Side-chain requirements for a minibinder against a DUF4911 domain

The site on this DUF4911 domain-containing protein from a Caldilineaceae bacterium poses a mixed chemical problem. A strand edge offers backbone hydrogen bonds, while the neighbouring helix presents hydrophobic side chains among polar ones, and a 75-residue minibinder has to accommodate both. All structures and changes in binding described here are computed, and none has been confirmed by measurement.

Target sequence: MMQTTKAPPHRQVYAITVHEDLDDNLATWFGPLTVEHAQDGATTLRVPVRDQAELHGLLIKIRDLNLTIIAIVTI

Starting binder sequence: GPEEELELEYREFRLPNGITLSVPVNDPDGAENAFNVALSLYRLGFIPSIPEELLEFIREMRKKKAELEAAKAAQ

Folding the sequences together gives this model.
């Protein structure tokens, strides 16, 4: 069966959890993503990226906003 | 808890500065993506170093991938 749940060949999804509570305007700042809010106020960004350069750019944006990264999961 | 019997789970690594990185244990490509996250975190200053435990794990996953590819080429 070729019905694996692997990401598309040129897209990888990262789930990055930050301590801060972020609003919906971040969808336009970080690019196409899903924002999920935890009960404790933390925010998880599920961001599809094409390569390492896009991942690096995402982390630069997080740093520019002075957000505190608490977890990263590679999907 | 039979976590020691599960081969398809993520393994957590505690990075400096309180960051948790979850790395897939049965997906060498996913492990490589997780290593690239750690490198970006280091280069951007989120962490001052990459833990030796993570480096050893990545080396092991690269070795497994090379052995699997060598076995396929021998067919």
């Amino acid at each position: 069966m070729m019905q694996t749940t692997k990401a598309p060949p040129h897209r990888q999804v990262y789930a990055i959890t930050v301590h801060e509570d972020l609003d919906d305007n971040l969808a336009t700042w970080f690019g196409p993503l899903t924002v999920e809010h935890a009960q404790d106020g933390a925010t998880t960004l599920r961001v599809p990226v094409r390569d390492q350069a896009e991942l690096h750019g995402l982390l630069i944006k997080i740093r520019d906003l002075n957000l505190t990264i608490i977890a990263i999961v590679t999907i | 808890g039979p976590e020691e019997e599960l081969e398809l789970e993520y393994r957590e690594f505690r990075l400096p500065n309180g960051i948790t990185l979850s790395v897939p244990v049965n997906d060498p490509d996913g492990a490589e993506n997780a290593f690239n996250v750690a490198l970006s975190l280091y280069r951007l200053g989120f962490i001052p170093s990459i833990p030796e435990e993570l480096l050893e794990f990545i080396r092991e996953m690269r070795k497994k991938k090379a052995e699997l590819e060598a076995a396929k080429a021998a067919q």

Initially, the binder's second strand pairs through T20 and S22 with target I70 and I72. Its first helix lays V37, L41 and L44 across a surface that includes target Y14, L55, L59, I60 and I72, and binder S40 hydrogen-bonds to target H56. Each step mutates the reference, the best design so far.

The first step evaluates N to D at position 33, A to L at 34, L to H at 41 and F to Y at 46. This binder is predicted to bind far more weakly than the reference. It cannot be placed reliably, so its contacts are unknown. Binder L41 and F46 both meet target L59 in the reference, and added polarity there may be costly, although no mutation is isolated.

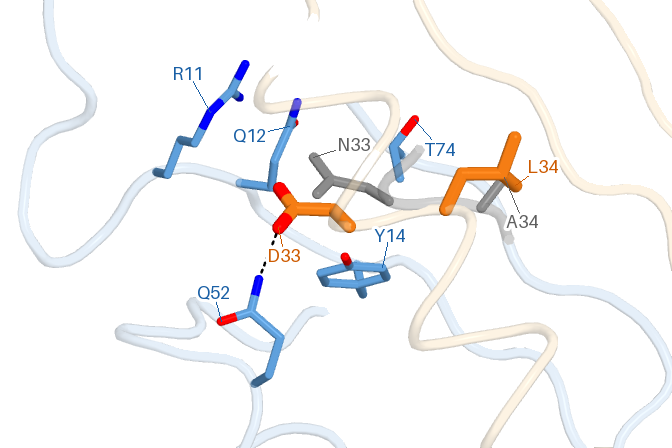
N to D at 33 and A to L at 34 near target Q12, Y14 and T74, with old side chains gray, new ones orange and target residues blue. These views use one predicted model apiece and draw its polar contacts as dashes; the text follows the consensus of the predictions, so the two can differ.

With R to E at position 43, the predicted interaction benefits. The arginine, on the first helix, only grazes target H56, whereas glutamate rests against it. A carboxylate plausibly suits a histidine that can carry positive charge, though the contact is marginal in later models. E43 is carried forward.

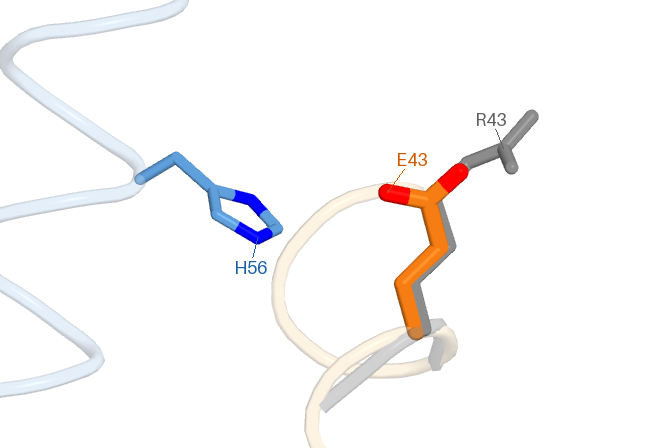
R to E at 43 beside target H56.

The next step combines T to I at position 20, A to M at 34, F to M at 46 and E to A at 67. Judged against the reference, its modelled hold is firmer. Binder M34 reaches target Y14, I72, V73 and T74, where alanine had no steady contact, suggesting that the long nonpolar chain fills unused space. I20 preserves the strand pairing, and A67 stays off the interface. M46 keeps target R63 but gives up L59, I62 and I69. Binder Y10 and L44 gain hydrogen bonds involving the backbone, with target T74 and R63 respectively, while binder L41 loses target I72. Credit cannot be divided, and all four mutations join the reference.

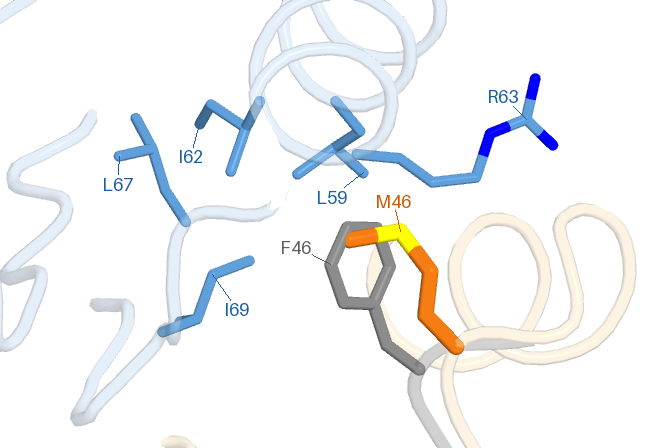
F to M at 46 near target L59, I62, R63 and I69.

Introducing L to K at binder position 55 is expected to leave binding essentially intact. Neither side chain, on the second helix, makes steady contact with the target. The reference stands.

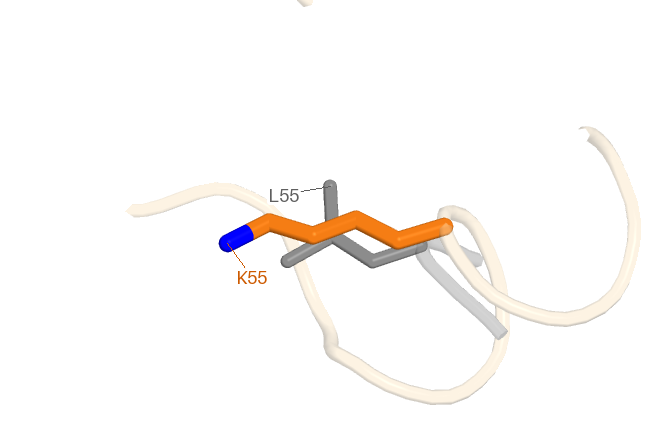
L to K at binder position 55, with no target residue close enough to draw.

The binder bearing S to A at position 40, L to M at 41, L to M at 44 and M to F at 46 is predicted to underperform the reference by a wide margin. Alanine lacks the hydroxyl that bonds to target H56, and M44 keeps its hydrophobic neighbours but loses the backbone bond to target R63. M41 adds target I69 and I72, while F46 meets only R63. The lost hydrogen bonds may outweigh the added contacts, and the set is dropped.

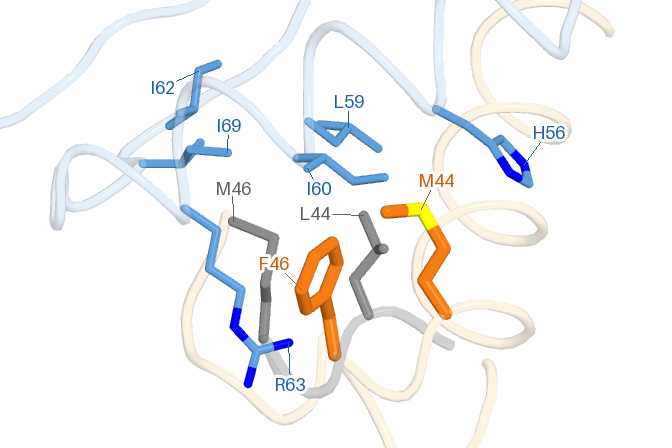
L to M at 44 and M to F at 46 near target H56, L59, I60 and R63.

In the presence of I to E at position 19, L to I at 21, L to N at 44 and M to Q at 46, computed binding appears greatly diminished. No dependable bound arrangement emerges. In the reference, binder I19 covers target I69, L21 covers I72, and L44 covers L59 and I60. Placing charged or amide groups against such nonpolar residues is a likely cause, since burial strips their water without supplying partners.

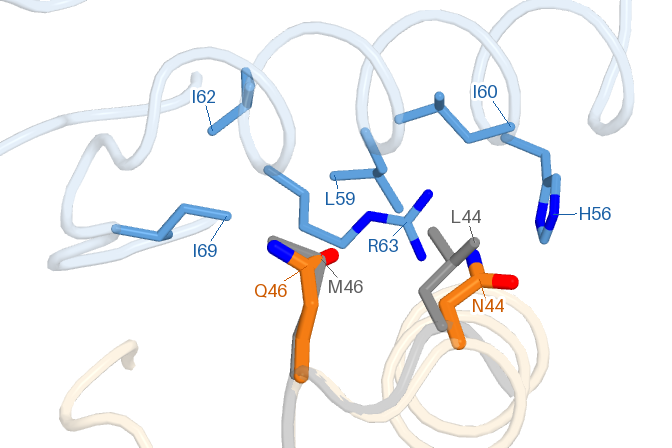
L to N at 44 and M to Q at 46, overlaid on the reference pose near target H56, L59, I60 and R63.

Evaluated alone, L to A at position 41 gives a binder predicted to bind more weakly than the reference. Leucine sits against target L59, which alanine scarcely reaches. The methyl group is apparently too small to fill this hydrophobic space, so L41 stays.

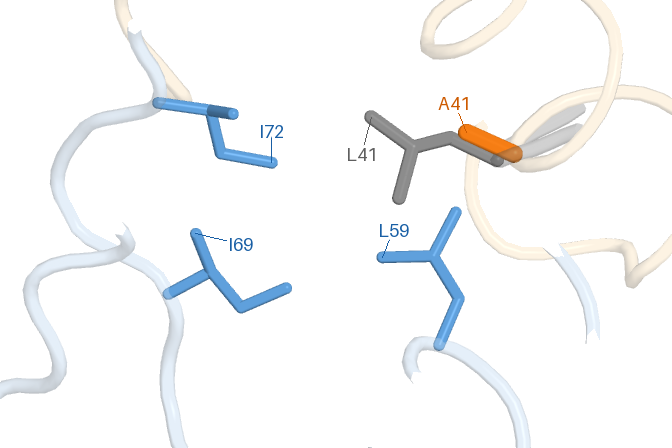
L to A at 41 near target L59, I69 and I72.

With I to V at position 20, S to R at 40, L to F at 41 and E to I at 43, the predicted interaction suffers severely. The variant's position on the target is unresolved. The set replaces the serine and glutamate beside target H56 and enlarges the residue against target L59. Crowding or unfavourable charge could be responsible.

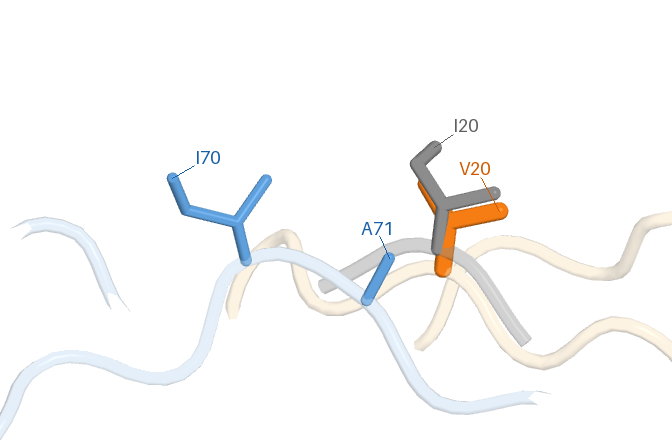
I to V at 20 beside target I70 and A71.

The following step takes I to V at position 20 alone. Judged against the reference, its computed hold is neither firmer nor looser. Both β-branched residues keep the backbone bonds to target I70 and I72. The preceding loss therefore probably arises from the helix mutations. I20 is retained.

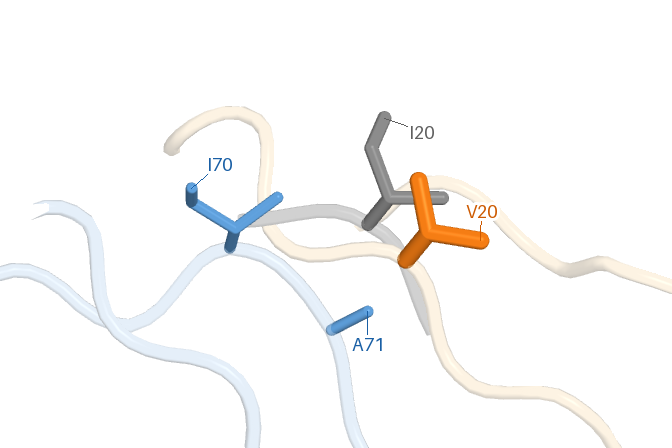
The single I to V mutation at 20, with target I70 and A71.

Introducing L to F at position 21, N to H at 33, N to F at 36 and V to F at 37 is expected to lower binding. Binder F21 keeps target I72, H33 hydrogen-bonds to target Q12 and Y14, and F37 extends to target I16 and L59. F36 leaves target Q52 for K6 and A7. The rings may force a less favourable fit, but the broader contacts do not themselves explain the loss.

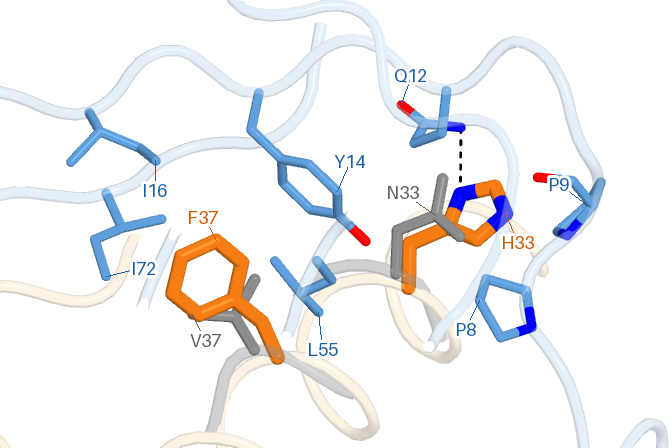
V to F at 37 and N to H at 33 near target Q12, Y14, I16 and L55, with the old binder overlaid on the new pose.

The binder bearing E to K at position 3 performs much like the reference in the prediction. This loop position has no steady target contact with either charge, and the mutation is not kept.

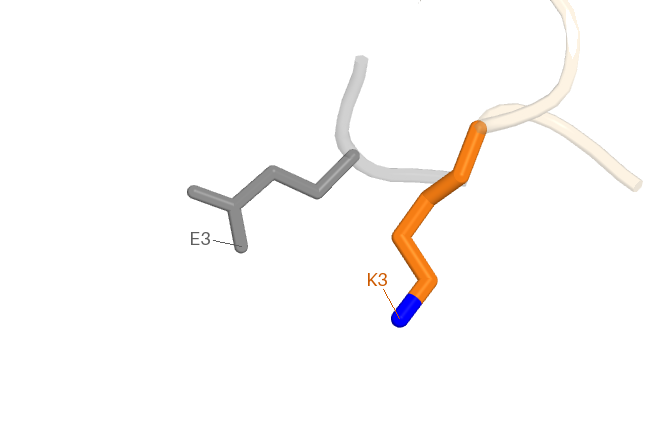
E to K at 3, with the old binder overlaid on the new pose and no target residue in range.

In the presence of E to N at position 3, E to I at 9, N to D at 33 and L to K at 39, modelled binding appears unaffected. Positions 3, 9 and 39 stay clear of the target. Binder D33 hydrogen-bonds to target Q12, which N33 only brushes in the reference, without net gain. Aspartate thus seems an unlikely sole cause of the loss in the first step. The reference is unchanged.

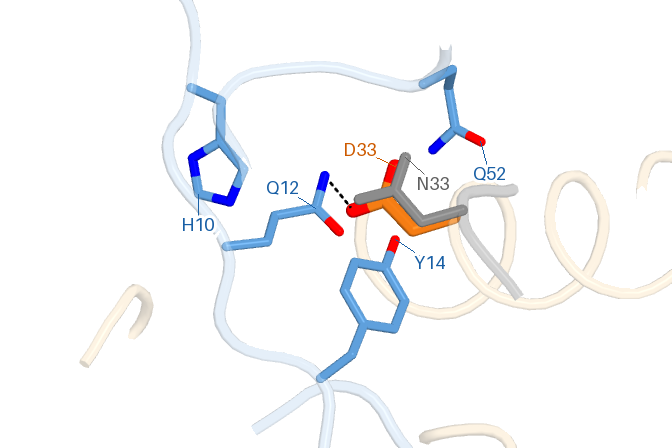
N to D at 33 near target Q12, Y14 and Q52.

Evaluated next, V to I at position 25 gives a binder predicted to bind about as strongly as the reference. Neither loop residue engages the target, and valine remains.

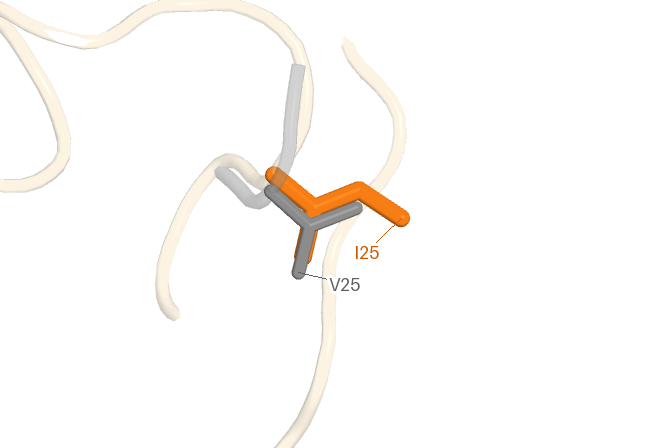
V to I at 25, with no target residue near enough to show.

With N to I at position 33, the computed interaction suffers. Isoleucine lies against target Q12, Y14 and T74, but binder M34 loses target Y14 and binder P24 loses T74. A branched nonpolar group may displace these neighbours while offering Q12 no hydrogen bond. N33 stays.

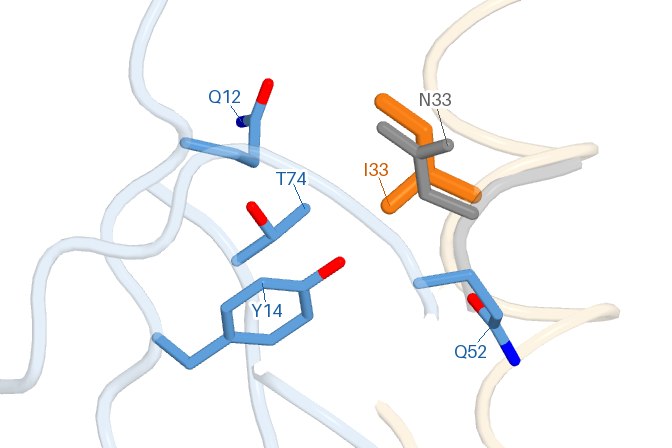
N to I at 33 near target Q12, Y14 and T74.

The next mutation is L to K at position 41. Judged against the reference, the predicted hold is far looser. No reliable complex is obtained. Lysine would bring a charge to the hydrophobic surface at target L59, which appears more damaging than shortening the side chain to alanine.

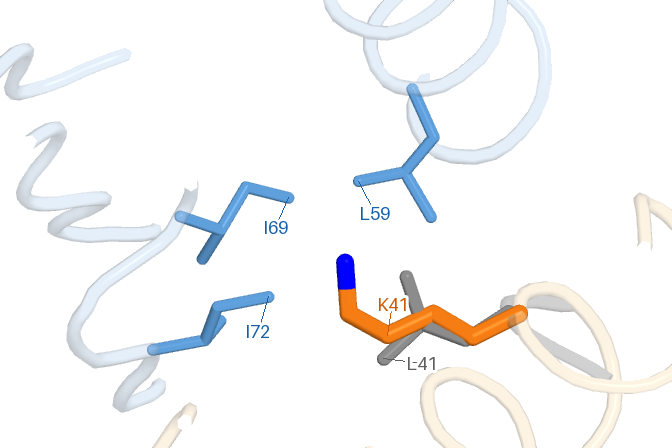
L to K at 41, overlaid on the reference pose near target L59, I69 and I72.

Introducing I to E at position 20, S to E at 22, L to G at 41 and M to R at 46 is expected to lower binding sharply. The binding mode is again uncertain. The set puts two negative charges on the pairing strand, removes the side chain covering target L59 and brings an arginine toward target R63. Any could contribute, though the single mutations already show position 41 to be sensitive.

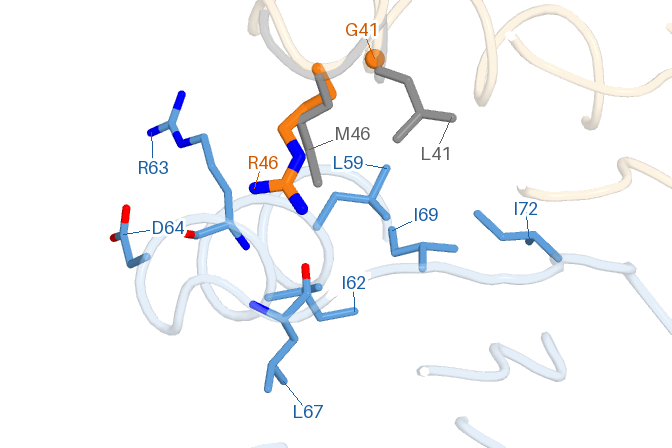
M to R at 46 and L to G at 41, overlaid on the reference pose near target L59, R63, I69 and I72.

The best design is the reference established in the third step, carrying I20, M34, E43, M46 and A67. It is predicted to bind far better than the starting binder, with a confidently modelled interface.

Final binder sequence: GPEEELELEYREFRLPNGIILSVPVNDPDGAENMFNVALSLYELGMIPSIPEELLEFIREMRKKKAALEAAKAAQ

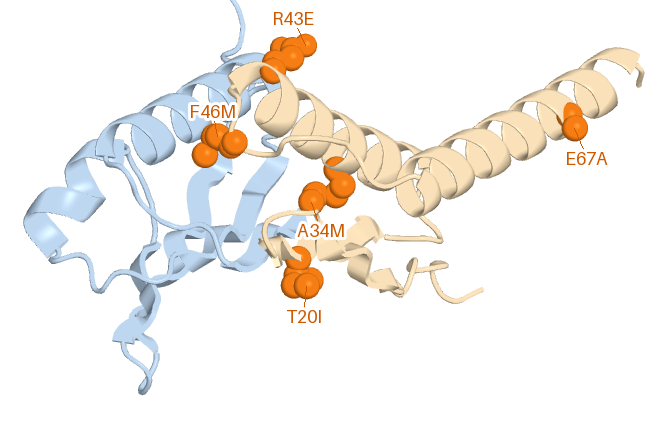
The final complex, with the target pale blue, the binder pale orange and side chains that differ from the start as orange spheres.

The predictions favor a binder that pairs its backbone at positions 20 and 22 with target I70 and I72, with isoleucine or valine serving equally at 20. Around that pairing, nonpolar binder residues I19, L21, M34, V37, L41 and L44 cover the target's hydrophobic surface. Leucine at 41 has the most direct support, whereas M34 and M46 are supported only as part of a group. At the margin, the models favor a small polar residue at 33 near target Q12, and serine at 40 with glutamate at 43 near target H56. They disfavor charge or lost bulk at 41, isoleucine at 33, and combinations that bury polar groups or crowd in aromatic rings. Mutations tried away from the interface bring no predicted gain on their own.